User: The target is a DUF2489 domain-containing protein: MAEVPPTIRMQLCIEDVLRNRVPLFDGVERLLGISEQVPELARDRDLRKLAELLAQVEHLPIGAARAHWQREALHRVDRELMELERRHQDAVFYACRRLQDALGRLLA

The starting minibinder is: MKIRITKKEKKVKLKEGNLEAEVEFDGDDLIIRVKRNGKTFELRVEIKVPEDEEVVVFIKPPAIYIKGKTPEVNKRIDLPEELISKEEQ

Here is the predicted structure of the unmutated complex.
Amino acid sequence: MAEVPPTIRMQLCIEDVLRNRVPLFDGVERLLGISEQVPELARDRDLRKLAELLAQVEHLPIGAARAHWQREALHRVDRELMELERRHQDAVFYACRRLQDALGRLLA
Amino acid sequence: MKIRITKKEKKVKLKEGNLEAEVEFDGDDLIIRVKRNGKTFELRVEIKVPEDEEVVVFIKPPAIYIKGKTPEVNKRIDLPEELISKEEQ
């Protein structure tokens, strides 16, 4: 049974983020989750930066947590979430591009 | 500020800088007490959840956010003006 290596799953996730294929922090959350399976990156400063940025929005309905919010409640907070996404997009993209380089070196 | 609690726990208190908070369940009521710069606020909200469900309370002026797996738990509640700065409004 073939399983995609976590380093490859990280590369795919990063591309989804950089190409705006997923909501920004949904992608960050997924990327951080996969990275737990890559001990070579345990002290990576860009992953740490992404975790810090995610912590700033964890009070809002991100990823799977959105399913637990009623539609009316989502409408009230989604404007806040969109603003935080816009505010942090450049920092997330910078960290993601540096992670792409690091992953390329690990796979070489 | 982030406070995690279940119905099985006693009161949880946390202090971060000028913000102090205290959260506890009284049956199906979640009691949230916030103190900031000498001003205090108490909120009682009905939170019907299983005894082992973790409810997370975020106190991020100008609001409080309550999150959990039970849909009706998830909400945003404004703090009163005396507890928030003009920049936060």

Advisor: All structures and binding outcomes here are computed predictions, not measurements.

User: With the starting binder as the template, what does Y65H+I66Y do in the first trial?

Advisor: Predicted binding is much weaker. In the template, Y65 rests against target H59, L60 and E80 and hydrogen-bonds to E80, while binder I66 only grazes target W69. The variant has no reliable bound structure, and either mutation could be responsible.

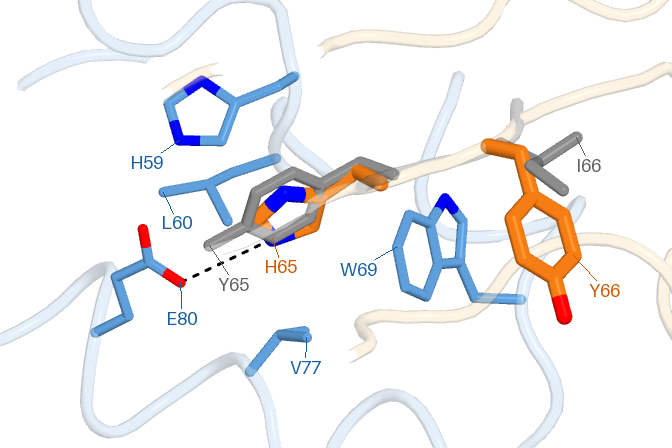
Y65H+I66Y near target H59, L60, W69 and E80, with old side chains gray, new ones orange and target residues blue. In every panel, a dashed line is a polar contact in that particular model; the discussion ignores those that don't recur across predictions.

User: What about F58H+E72Q?

Advisor: The modelled interaction gets weaker. Histidine lies against target E58 and H59 just as phenylalanine does, and binder position 72 skims target Q70 either way, so the contacts don't explain the loss.

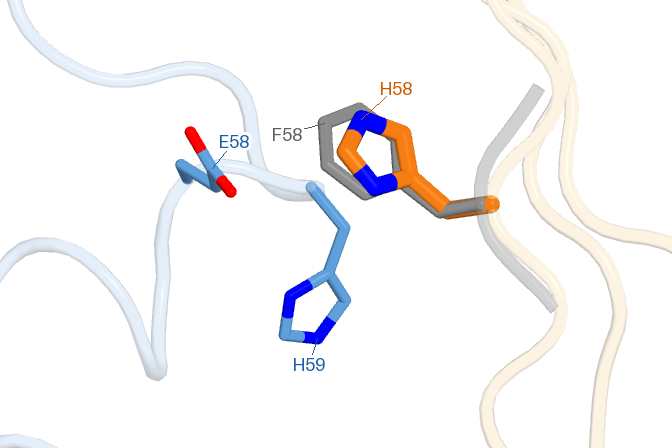
F58H beside target E58 and H59.

User: How does E46K+T70S fare?

Advisor: It is predicted to be neutral, and the template stays. Binder position 46 has no lasting target contact before or after, and T70S loses only a faint touch on target H68.

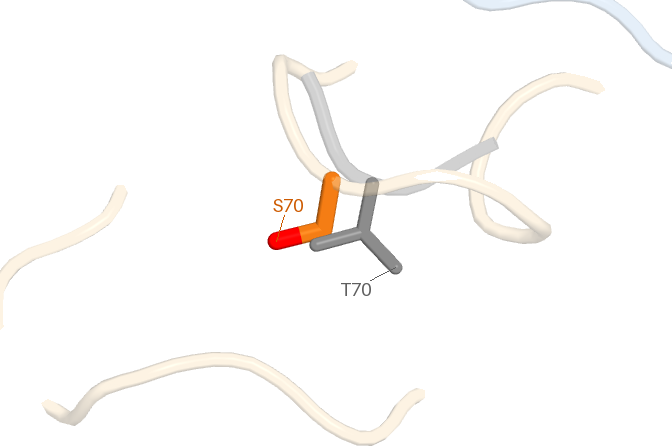
T70S, with no target residue close enough to draw.

User: And P71S?

Advisor: Predicted binding is about the same, so it isn't kept. The loop proline brushes target H68 and Q70, whereas serine settles against target W69, which loses its hydrogen bond to binder N74. These changes may offset each other.

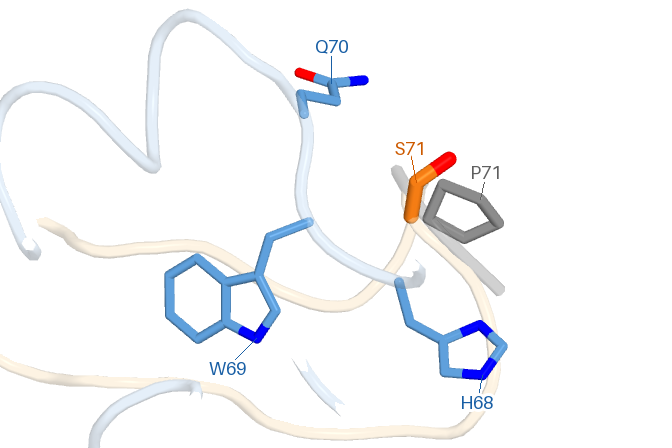
P71S with target H68, W69 and Q70.

User: What happens with K60S?

Advisor: It is predicted to be strongly deleterious. The lysine reaches from a binder strand to lie against target H59, and with serine the binder cannot be placed with confidence. Serine may be too short to cover that ring.

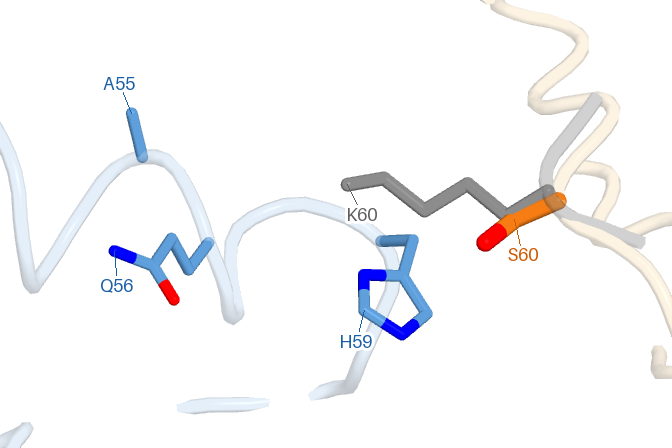
K60S near target A55, Q56 and H59.

User: What does K69R+N74Q do?

Advisor: The modelled interaction gets far weaker. In the template loop, K69 hardly meets target H68, but N74 nestles against target H68 and W69, hydrogen-bonding to the former's backbone and to the latter. The variant's placement is uncertain. Glutamine's extra length could misalign the amide, though K69R may also contribute.

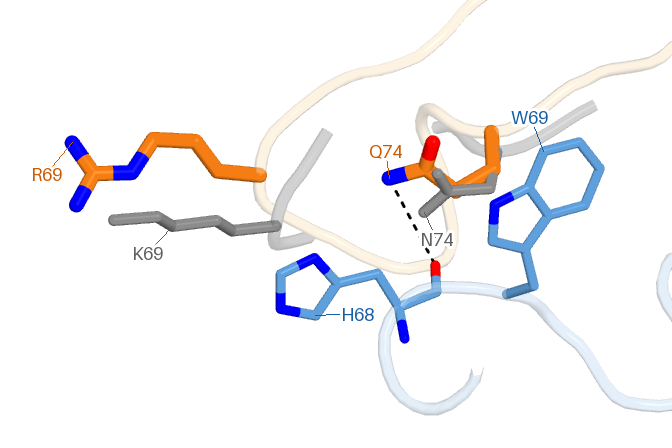
K69R+N74Q beside target H68 and W69.

User: And G68H, in the same loop?

Advisor: Predicted binding is weaker. Old and new residues both just graze the target's H68, and binder N74 loses its hydrogen bond to target W69. The neutral P71S loses that bond too, so the contacts leave the cause unclear.

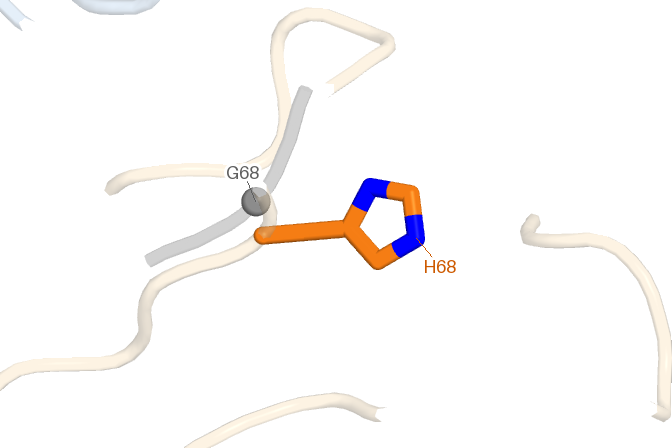
G68H, with no target residue within drawing range.

User: What does E72Q do alone?

Advisor: It is predicted to be neutral and isn't adopted. Glutamine, like glutamate, only skims target Q70. This points to F58H as the cause of the earlier pair's loss, perhaps because histidine is smaller and more polar than phenylalanine.

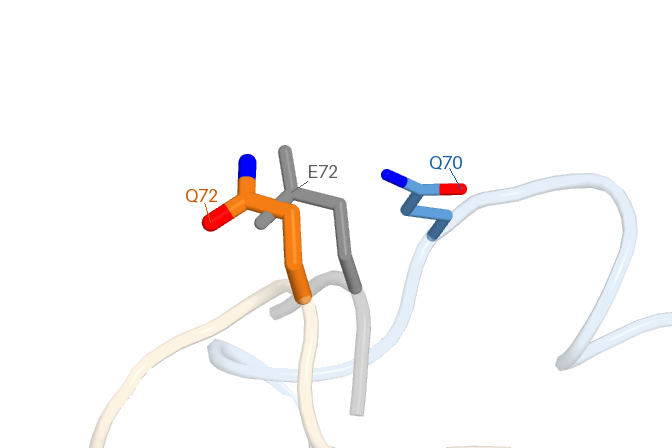
E72Q next to target Q70.

User: And Y65H alone?

Advisor: Predicted binding is far weaker, even without I66Y. No dependable complex emerges. Histidine probably cannot both cover target H59 and L60 and reach E80, as tyrosine's ring and hydroxyl do.

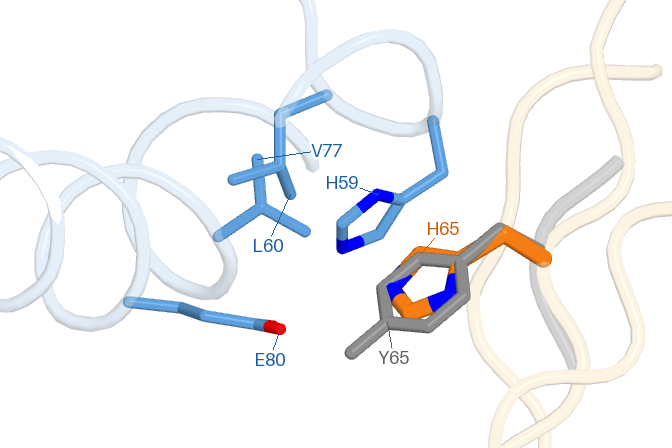
Y65H among target H59, L60, V77 and E80.

User: How about Y65F+N74F?

Advisor: The pair is predicted to be highly deleterious. It removes the hydroxyl that bonds to target E80 and the amide that bonds to target H68 and W69, and the binding mode becomes uncertain. This trial cannot separate the two losses.

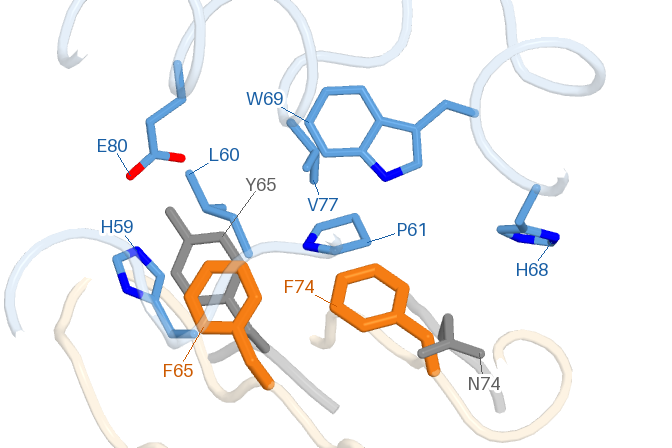
Y65F+N74F with target H59, H68, W69 and E80.

User: What comes of F58I+N74F?

Advisor: The modelled interaction gets much weaker, with no trustworthy arrangement of the chains. A branched side chain replaces the flat ring against target E58 and H59, while the binder loop again loses its amide. Either could matter.

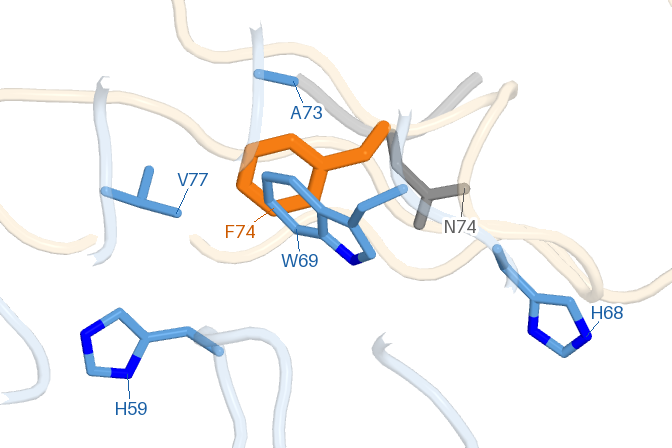
N74F laid onto the template's pose, near target H68, W69 and A73.

User: And F58P?

Advisor: Predicted binding is much weaker, and the binder finds no clear position. Proline removes the ring facing target E58 and H59 and, lacking a backbone NH, may also distort the binder strand.

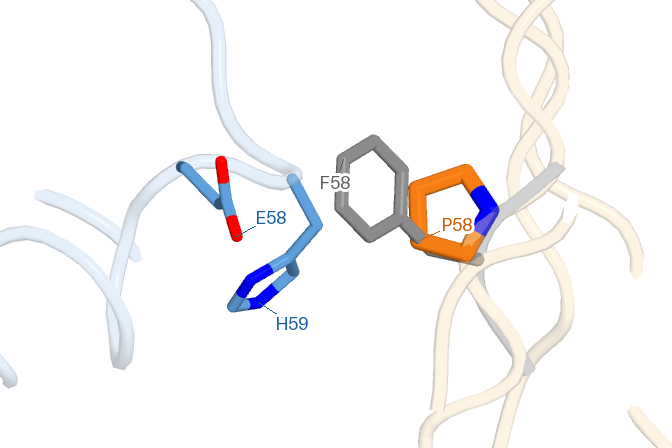
F58P overlaid on the template's pose, beside target E58 and H59.

User: What about P71L+N74Y?

Advisor: This is predicted to be very deleterious. Leucine replaces a proline that lightly touches target H68 and Q70, and a bulky ring replaces the amide bonded to target H68 and W69. The new contacts cannot be trusted, and neither mutation can be singled out.

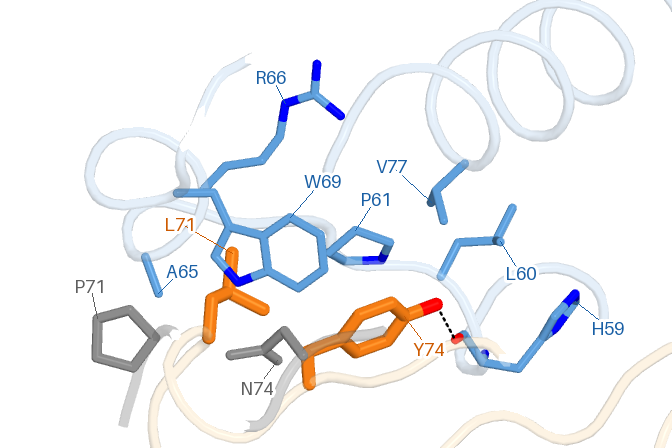
P71L+N74Y near target H59, P61, R66 and W69.

User: How does K2Y+K60A do?

Advisor: The modelled interaction becomes far weaker, without a credible docking. The binder gives up both K2, which forms a salt bridge with target E58, and K60, which leans on target H59. The result fits with K60S, but K2Y's share is unknown.

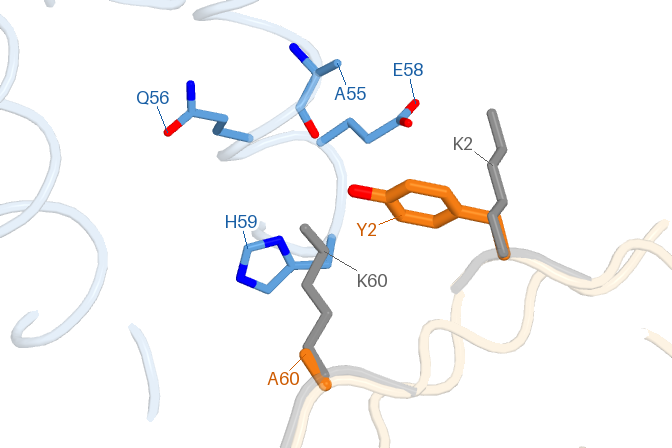
K2Y+K60A superimposed on the template's pose, near target Q56, E58 and H59.

User: What happens with R76I?

Advisor: Predicted binding is stronger, and this variant becomes the template. The binder's arginine lies against target V77 and E80 and forms a salt bridge with E80. Isoleucine instead meets W69 and the target's own R76. Elsewhere, binder P71 now rests on target H68, binder N74 stops packing there, and binder K67 loses its hydrogen bond to the target L60 backbone.

Isoleucine suits strands and offers the tryptophan a nonpolar surface, which may outweigh an exposed salt bridge. Removing a positive charge near the target's arginine could also help.

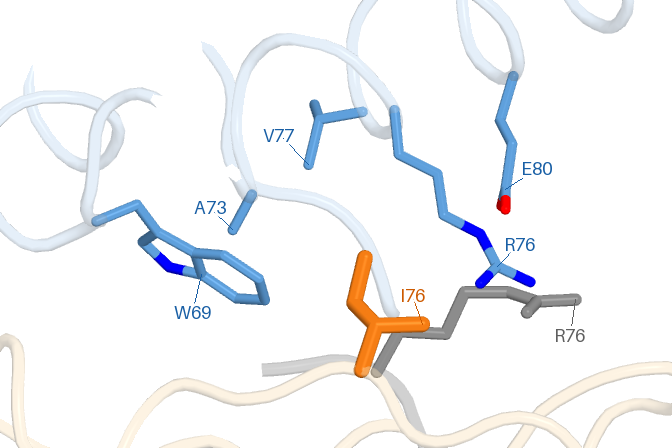
Binder R76I with target W69, R76, V77 and E80.

User: On that template, what does E46K+K67V do?

Advisor: It is predicted to be beneficial, and both mutations join R76I in the template. Binder position 46 still makes no stable target contact. Binder K67 hydrogen-bonds to the target E58 backbone and lies along H59 and W69, whereas valine only brushes those rings.

The thinner contact doesn't explain the gain. Valine might steady the strand or avoid burying a charge, but although E46K+T70S is neutral on the starting binder, no trial isolates K67V.

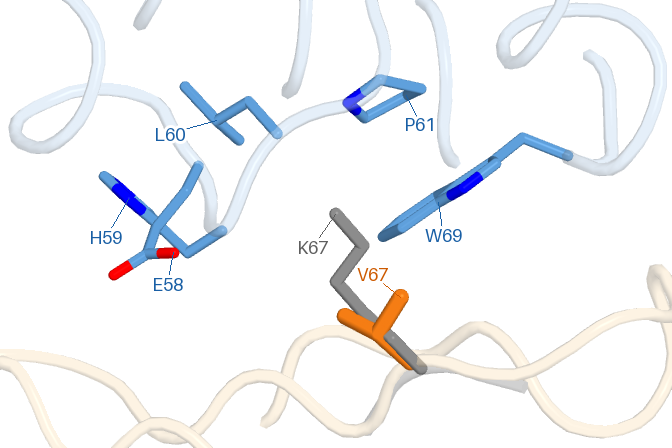
K67V near target E58, H59 and W69.

User: And N74V?

Advisor: The modelled interaction gets much weaker, so the template keeps N74. That asparagine still hydrogen-bonds to the target H68 backbone and sits against W69, while valine yields no convincing complex. Valine's side chain cannot make that bond, a plausible cause given that every trial replacing this asparagine fares far worse.

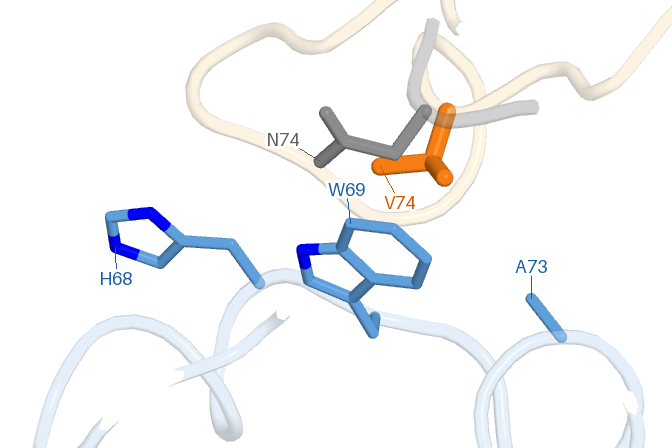
N74V beside target H68, W69 and A73.

User: Which design is best overall?

Advisor: The one carrying E46K+K67V+R76I, which has a confidently modelled interface and far stronger predicted binding than the start: MKIRITKKEKKVKLKEGNLEAEVEFDGDDLIIRVKRNGKTFELRVKIKVPEDEEVVVFIKPPAIYIVGKTPEVNKIIDLPEELISKEEQ

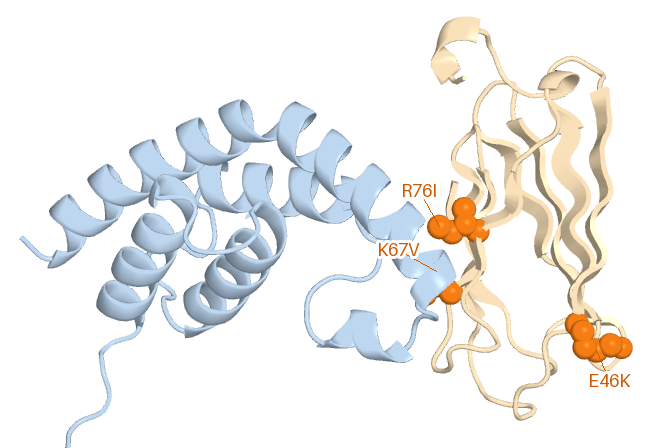
The final complex, with the target pale blue, the binder pale orange and the side chains changed by E46K+K67V+R76I as orange spheres.

User: What does this target want from a binder?

Advisor: The predictions favor covering target H59 with binder F58, Y65 and the long side chain of K60, with the tyrosine also bonding to target E80. Around target H68 and W69, they favor the short amide of binder N74, with nonpolar I76 against target W69 and R76. Binder position 67 accepts valine, at least alongside E46K.

The final model also has salt bridges from binder K2 to target E58 and from binder D78 to target R76, while target H68 meets binder P71 and hydrogen-bonds to the binder K69 backbone. Their separate contributions are untested.

The predictions argue against histidine at binder position 65 and probably 58, proline at 58, serine at 60, histidine in place of G68, and replacing N74.